# Fitting a minibinder to an S1 motif domain-containing protein

This site asks a binder to cover greasy side chains while finding partners for the charged and polar groups among them. The target, an S1 motif domain-containing protein from Bacteroidota, presents aromatic rings, glutamates and exposed loop backbone close together. Burying the rings can be favorable, but burying an unpartnered polar group has a cost.

Target sequence: MKSYFKYKDENNTECFLELDEELYCERAIYKTKNNLTNTYLTIEHESFFLPEGNLKDSLEFMNYSSKEEFDILWKKSMIRFESNWNKLKMKYKIGEKIKTHILCFYPQGIISNFGEKFNAISNFKACEEKFGKEKMYPNNEMELIISDFDDINKIVQLKTN

Starting minibinder, 63 residues: MKLEIKVLDLVPKDGKVKIEVELNDGTRKAMNLEELLDFAKSNGFTRKERQFLRMAAPHTPDQ

Backbone model:
């Protein structure tokens, strides 16, 4: 099952991590005194903070957390975007073709831009097969199809074809 | 003066996606995670400091 950890960095930022069964990070939340953001939000918040690699050797520097604590904070970090998200869902349709630019790569997929406030996610292997390895770099453009809207994570799911 | 390493972003380098860092003298380097951690170790970073550097490093795709 997933495991949950937290630590405080040298800048007093609290970092909350959701790890898979192999101890790779899937989601993260960053909390400061006056700000709460996460790894699915805008590029200006350094969405690239998702740690690379297996975190087994890093756990001794962290504290245990819980799914309940993580989910509360995740939802809280997304509340201010609720109105914008609902407007996005009224503007776009499942099946619509869109052009998107690669921002970064997470274990769960390619993160790319979707408008000014939100991001999209697509399957890496499917995109690599369709567009070729030479296209799998930051800032490259892909044309993909909207497959779903993930309300919990406020991220648009995209597919090839 | 102790070396400082600032993780910036992902960049293409040598046909791969690598982690770009900036040193306190303004020099920029692009490395994979293993190279970055080895570089930090060679420059006197403790094990704890290297693990914090790992946690700051953005994920790269399988290449």
């Amino acid at each position: 099952m997933k495991s949950y950890f937290k630590y405080k960095d040298e800048n007093n930022t609290e970092c909350f991590l959701e790890l898979d069964e192999e101890l790779y990070c899937e989601r993260a939340i960053y909390k400061t005194k006056n700000n709460l953001t996460n790894t699915y939000l805008t590029i200006e918040h350094e969405s690239f903070f998702l740690p690379e690699g297996n975190l087994k050797d890093s756990l001794e520097f962290m504290n245990y957390s819980s799914k309940e604590e993580f989910d509360i904070l995740w939802k809280k970090s997304m509340i201010r975007f609720e109105s914008n998200w609902n407007k996005l869902k009224m503007k776009y349709k499942i099946g619509e073709k869109i052009k998107t630019h690669i921002l970064c790569f997470y274990p769960q997929g390619i993160i790319s831009n979707f408008g000014e406030k939100f991001n999209a996610i697509s399957n890496f292997k499917a995109c690599e097969e369709k567009f070729g390895k030479e296209k799998m770099y930051p800032n490259n453009e892909m044309e993909l199809i909207i497959s779903d809207f993930d309300d919990i994570n406020k991220i648009v799911q995209l597919k090839t074809n | 003066m102790k070396l400082e390493i600032k993780v910036l972003d992902l960049v293409p380098k040598d046909g791969k996606v690598k982690i770009e860092v900036e040193l306190n003298d303004g020099t920029r380097k692009a490395m994979n995670l293993e190279e970055l951690l080895d570089f930090a170790k060679s420059n006197g970073f403790t094990r704890k400091e290297r693990q914090f550097l790992r946690m700051a490093a953005p994920h790269t795709p399988d290449q």

Every structure and every change in binding described here is computed, not measured. Each variant is made from the running best, initially the starting design, and compared with it. Replaced residues always belong to the binder, and the residues they contact belong to the target.

## 1. Positions 48 and 61

The first variant has tyrosine in place of Lys48 and lysine in place of Pro61. Lys48, in the binder's second helix, rests on the target's Phe61, while Pro61, in the following loop, lies against Phe105 and Phe124.

Computed binding goes down sharply, and the complex cannot be modelled reliably. A charge may suit those rings less than proline does, but either replacement could be responsible.

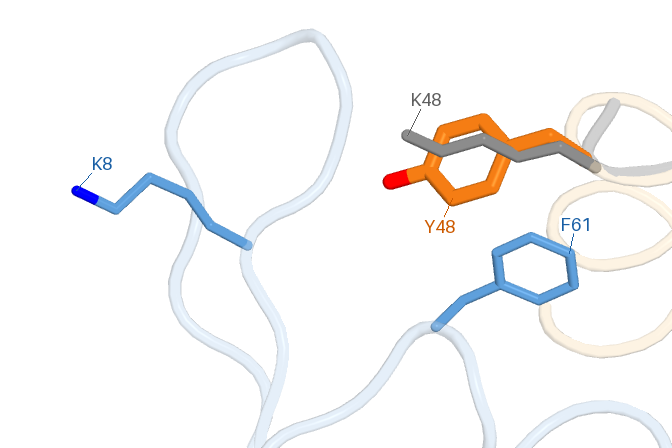
Tyrosine in place of Lys48 near target Lys8 and Phe61, overlaid on the earlier pose, with the old side chain gray, the new one orange and target residues blue. Each close-up shows one of several predicted models, with close polar atoms joined by dashes; a bond that most other predictions lack is treated as absent in the text.

## 2. Positions 52 and 59

Here arginine stands in place of Phe52 and methionine in place of His59. Phe52, in the second helix, only grazes the target's Lys8, Glu10 and Phe61. His59, in the loop, hydrogen-bonds to Glu52 and, backbone to backbone, to Leu50, and touches Phe105, Tyr106 and Pro107.

Predicted affinity rises, making this the running best. Arg52 lies against the target's Glu10. Met59 gives up the Glu52 bond and the Phe105 contact, but keeps the backbone bond and nestles among Leu50, Tyr106 and Pro107. A cation beside an acid and a flexible nonpolar chain in a greasy pocket are both plausible gains, and the credit cannot be divided.

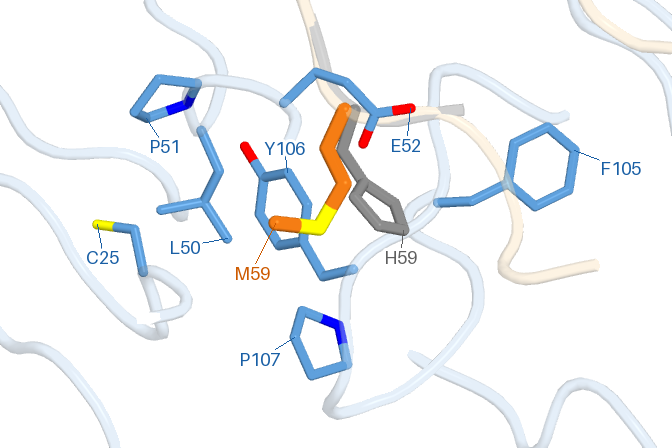
Methionine in place of His59, with target Leu50, Glu52, Phe105, Tyr106 and Pro107.

## 3. Position 51

Next comes phenylalanine in place of Gln51, a second-helix residue that hydrogen-bonds to the target's Ser58 and touches Phe61.

This variant outperforms the running best in silico and succeeds it. The hydrogen bond is gone, but the ring spans Tyr7, Ser58, Phe61 and Met62. Covering this largely nonpolar patch apparently repays the loss.

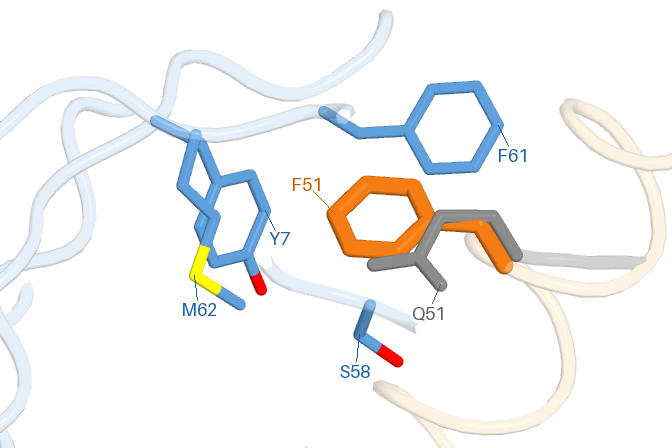
Phenylalanine in place of Gln51, with target Tyr7, Ser58, Phe61 and Met62.

## 4. Position 12

Lysine goes in place of Pro12, which sits in the binder's first strand against the target's Tyr137.

Computed binding hardly moves, so Pro12 stays. Lysine touches the same ring, and the binder's Val17 makes contact with Phe105. The lysine's methylene groups probably substitute adequately for proline's.

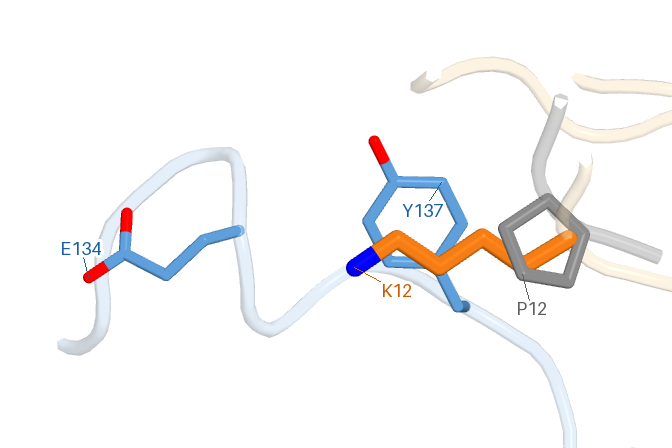
Lysine in place of Pro12, with target Glu134 and Tyr137.

## 5. Positions 48 and 60

This variant puts glycine in place of Lys48, which leans on the target's Phe61, and glutamate in place of Thr60. That loop threonine holds Glu52 through backbone and side-chain hydrogen bonds.

It is expected to be a much weaker binder, with no dependable pose. Glycine removes packing and tends to loosen helices, while the new glutamate would face another acid. Either could do harm.

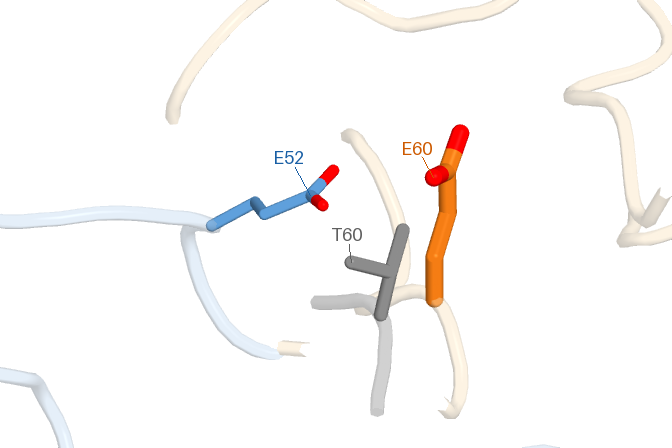
Glutamate in place of Thr60, with target Glu52.

## 6. Positions 51 and 59

The replacements are leucine in place of Phe51 and phenylalanine in place of Met59. Phe51 covers the target's Tyr7, Ser58, Phe61 and Met62; Met59 fits among Leu50, Pro51, Tyr106 and Pro107.

Predicted affinity falls steeply. Leu51 misses Tyr7, and the binder's Met55 loses the target's Leu55 and Met62. Phe59 adds contacts with Glu52 and Phe105 but lacks the backbone bond to Leu50. The rigid ring may displace the loop, though the leucine alone could explain the result.

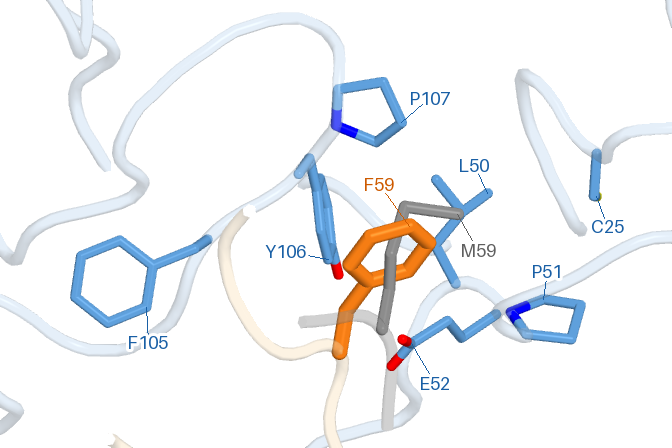
Phenylalanine in place of Met59, with target Leu50, Pro51, Glu52, Phe105, Tyr106 and Pro107.

## 7. Position 51

Now leucine in place of Phe51 is tested alone, at the patch formed by the target's Tyr7, Ser58, Phe61 and Met62.

The replacement is predicted to diminish binding greatly, and the binder's placement becomes uncertain. Being hydrophobic is evidently not enough: leucine offers neither phenylalanine's broad face nor the original glutamine's hydrogen bond. The previous result therefore says little about Phe59.

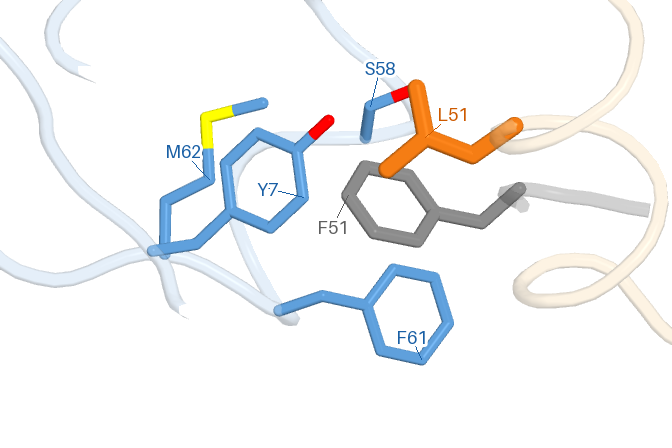
Leucine in place of Phe51, with target Tyr7, Ser58, Phe61 and Met62.

## 8. Position 55

One helical turn along, leucine goes in place of Met55, which reaches the target's Tyr7, Pro51, Leu55 and Met62.

Computed binding drops a long way. The leucine retains only Tyr7 and Pro51, and the binder's Thr60 loses its packing against Glu52. Methionine's longer, unbranched chain seems to reach where a branched one cannot.

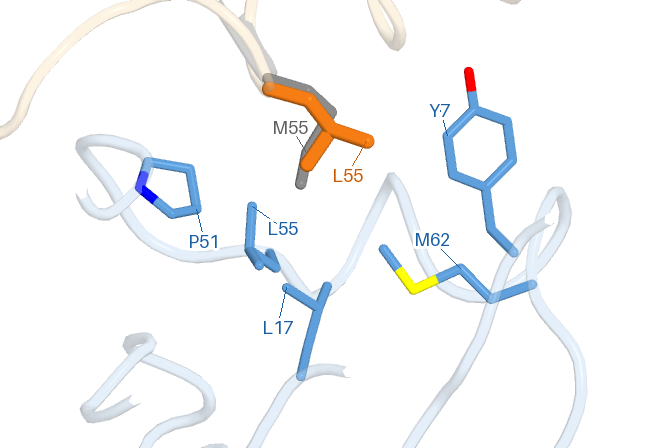
Leucine in place of Met55, with target Tyr7, Pro51, Leu55 and Met62.

## 9. Positions 48 and 59

This variant carries tryptophan in place of Lys48, the neighbor of the target's Phe61, and leucine in place of Met59, which sits among Leu50, Pro51, Tyr106 and Pro107.

It badly underperforms in silico, leaving no trustworthy pose. Bulk at 48 or branching at 59 might spoil the fit, but the two cannot be separated.

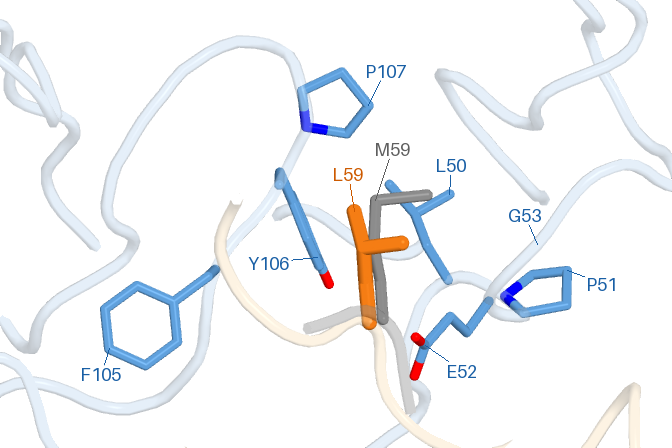
Leucine in place of Met59, with target Leu50, Pro51, Tyr106 and Pro107.

## 10. Position 52

Lysine is tried in place of Arg52, which lies along the target's Glu10 and forms a salt bridge with it.

Predicted affinity is essentially unchanged, and Arg52 is retained. Lysine keeps the salt bridge without the packing, suggesting that either cation will serve.

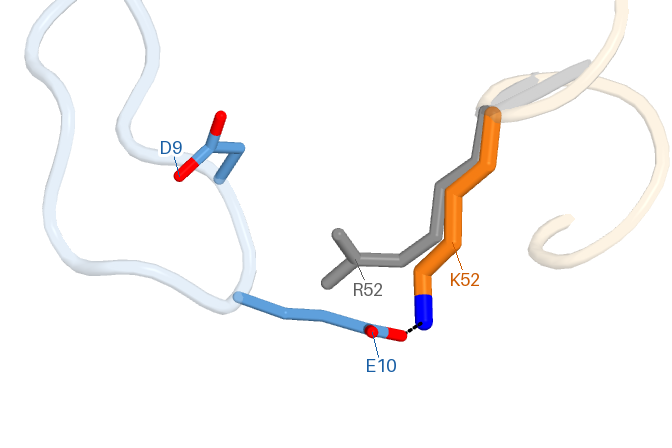
Lysine in place of Arg52, with target Asp9 and Glu10.

## 11. Positions 51 and 61

Leucine in place of Phe51 is combined with glutamate in place of Pro61. The phenylalanine covers the patch around the target's Tyr7 and Phe61, and the proline meets Phe105 and Phe124.

Computed binding goes down heavily, with no credible pose. An acid seems a poor partner for those rings, but Leu51 is so costly alone that the glutamate's effect is hidden.

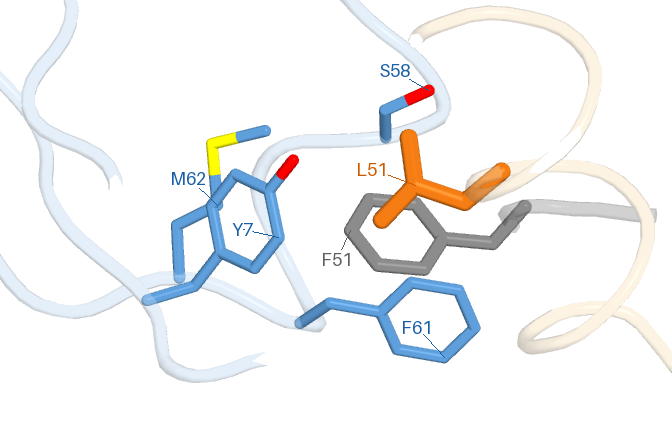
Leucine in place of Phe51, with target Tyr7, Ser58, Phe61 and Met62.

## 12. Positions 48 and 51

Here the binder has arginine in place of Lys48 and valine in place of Phe51. Both old residues touch the target's Phe61, and Phe51 also reaches Tyr7, Ser58 and Met62.

A far weaker binder is expected. Arg48 keeps its contact with Phe61, whereas Val51 loses Tyr7 and Met62. The small valine is the likelier cause, although it is not tested alone.

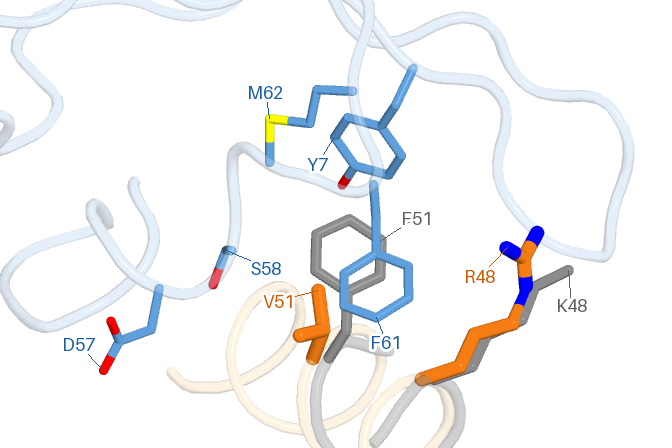
Valine in place of Phe51 and arginine in place of Lys48, with target Tyr7, Ser58, Phe61 and Met62.

## 13. Position 60

Lysine goes in place of Thr60, the loop residue that lies against the target's Glu52 and hydrogen-bonds to it.

Predicted affinity falls markedly, and the binder shifts. Rather than pairing with Glu52, the lysine lies against the target's Phe48. The binder's Arg52, Arg54 and Met55 lose contacts with the target's Glu10, Asn54 and Leu55, respectively. Threonine's short-range hydrogen bonding probably holds the loop in a way that an opposite charge on a long chain cannot.

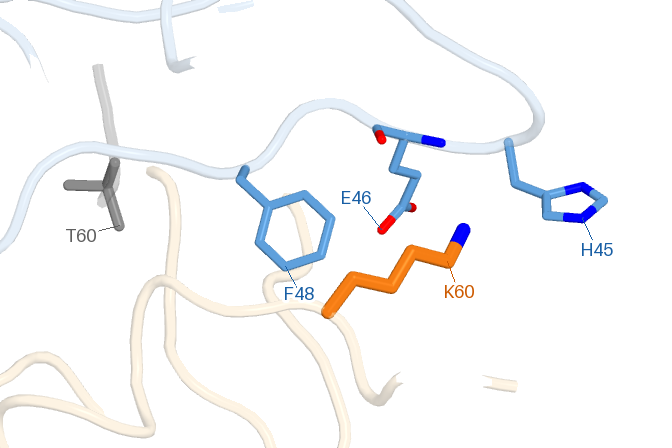
Lysine in place of Thr60 near target His45, Glu46 and Phe48, with the old binder overlaid on the new pose.

## 14. Positions 33 and 57

This variant has alanine in place of Leu33 and valine in place of Ala57. Leu33, in the first helix, touches the target's Glu52, and Ala57, in the loop, bonds to it backbone to backbone.

It performs about equally in silico, and neither replacement is kept. Ala33 still touches Glu52, while Val57 preserves the bond and adds packing. Both positions may be tolerant, or the effects may cancel.

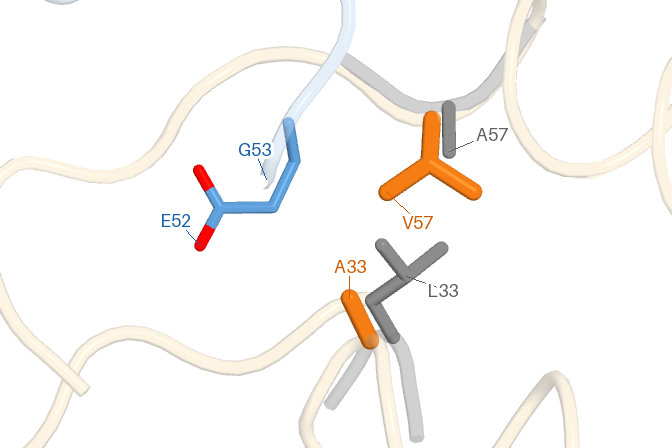
Valine in place of Ala57 and alanine in place of Leu33, with target Glu52 and Gly53.

## 15. Positions 48 and 61

The next pair is leucine in place of Lys48, beside the target's Phe61, and glutamine in place of Pro61, against Phe105 and Phe124.

Together they are predicted to diminish binding severely. Leu48 still touches Phe61, but Gln61 keeps only Phe105. Losing the Phe124 contact and proline's rigidity may matter, though the leucine could also contribute.

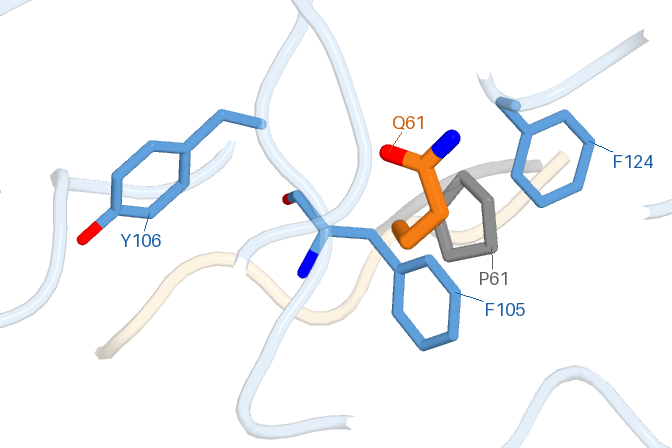
Glutamine in place of Pro61, with target Phe105, Tyr106 and Phe124.

## 16. Positions 47 and 51

Histidine goes in place of Arg47, which forms a salt bridge from the second helix to the target's Glu60. Isoleucine goes in place of Phe51, over Tyr7, Ser58, Phe61 and Met62.

Computed binding goes far down, and no pose is convincing. Shorter, mostly neutral histidine is unlikely to keep the bridge, and isoleucine probably shares leucine's shortcomings. Their separate costs are unknown.

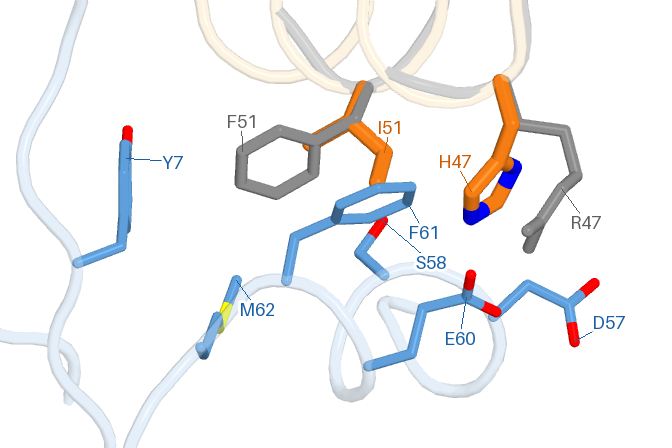
Isoleucine in place of Phe51 and histidine in place of Arg47, overlaid on the earlier pose, with target Tyr7, Glu60, Phe61 and Met62.

## 17. Positions 12 and 54

This variant has arginine in place of Pro12, against the target's Tyr137, and glutamine in place of Arg54. From the second helix, Arg54 touches the target's Leu55 and hydrogen-bonds to Ser58 and the Asn54 backbone.

The pair is predicted to boost binding and becomes the running best. Arg12 stays against Tyr137. Gln54 keeps the old contacts and adds a hydrogen bond to the Glu52 backbone. An amide, able both to donate and to accept, may suit this stretch of backbone, but Arg12 could share the credit.

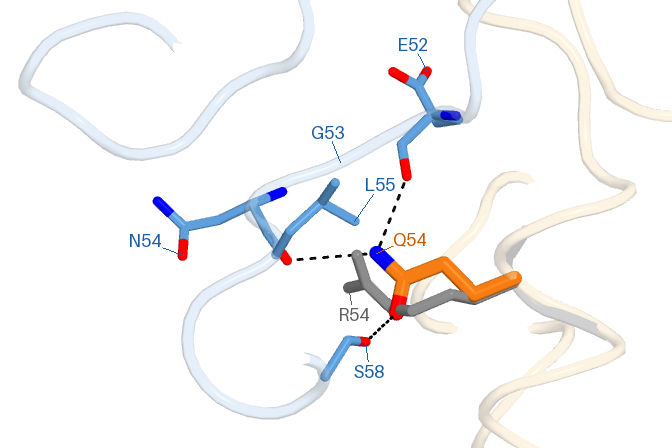
Glutamine in place of Arg54, with target Glu52, Asn54, Leu55 and Ser58.

## 18. Positions 12 and 48

Lysine in place of Arg12 accompanies tryptophan in place of Lys48. The old residues rest on the target's Tyr137 and Phe61, respectively.

Predicted affinity plunges, and the pose is unreliable. Because lysine at 12 is tolerated in variant 4, suspicion falls mainly on the tryptophan.

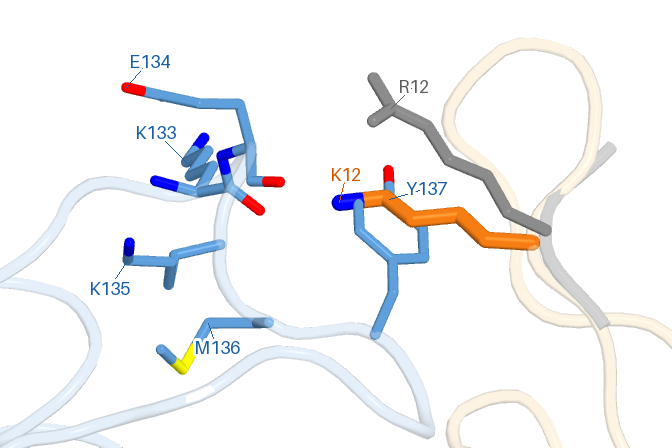
Lysine in place of Arg12, overlaid on the earlier pose, with target Glu134, Met136 and Tyr137.

## 19. Positions 42 and 48

Lysine goes in place of Ser42, a first-helix residue with no persistent target contact, and tryptophan in place of Lys48, beside the target's Phe61.

The variant underperforms by a wide margin in silico, again without a reliable pose. Since Ser42 makes no steady contribution to the interface, the bulky tryptophan is the likelier cause.

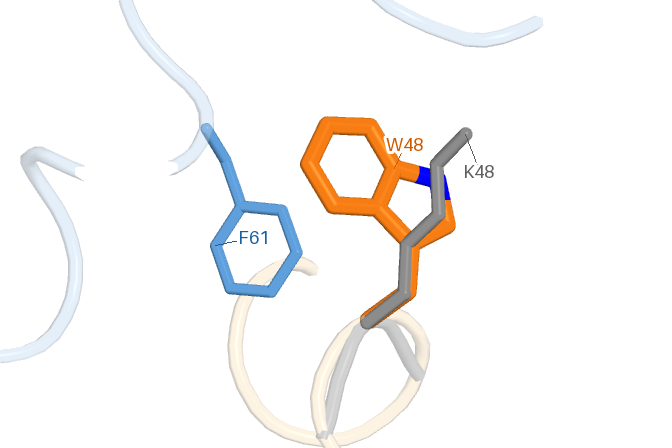
Tryptophan in place of Lys48, overlaid on the earlier pose, with target Phe61.

## What this target wants from a binder

The best design overall is variant 17, which carries Arg12, Phe51, Arg52, Gln54 and Met59. It is expected to be a far stronger binder than the starting design, and its interface is modelled with confidence.

Final sequence: MKLEIKVLDLVRKDGKVKIEVELNDGTRKAMNLEELLDFAKSNGFTRKERFRLQMAAPMTPDQ

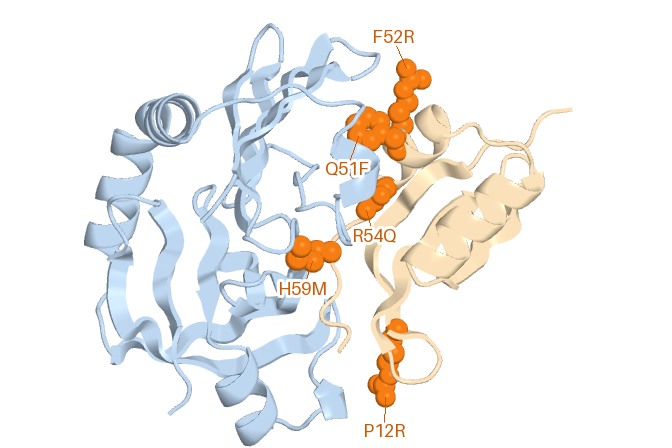
The final complex, with the target pale blue, the binder pale orange and side chains that differ from the start as orange spheres.

The predictions favor an interface carried by the binder's second helix and the loop after it. They call for phenylalanine at 51 and methionine at 55, both reaching the target's Tyr7 and Met62, and threonine at 60, hydrogen-bonded to Glu52. These preferences rest on single replacements. With less certainty, they favor methionine at 59 by the target's Tyr106 and Pro107, proline at 61 against Phe105 and Phe124, glutamine at 54 along the target's backbone, and cations at 47 and 52 facing Glu60 and Glu10. Position 12 accepts proline, lysine or arginine against Tyr137.

The predictions disfavor branched aliphatic residues at 51, leucine at 55 and charged residues at 60. They also suggest keeping Lys48 and especially avoiding tryptophan there: every variant that replaces it fares much worse, although each carries a second change.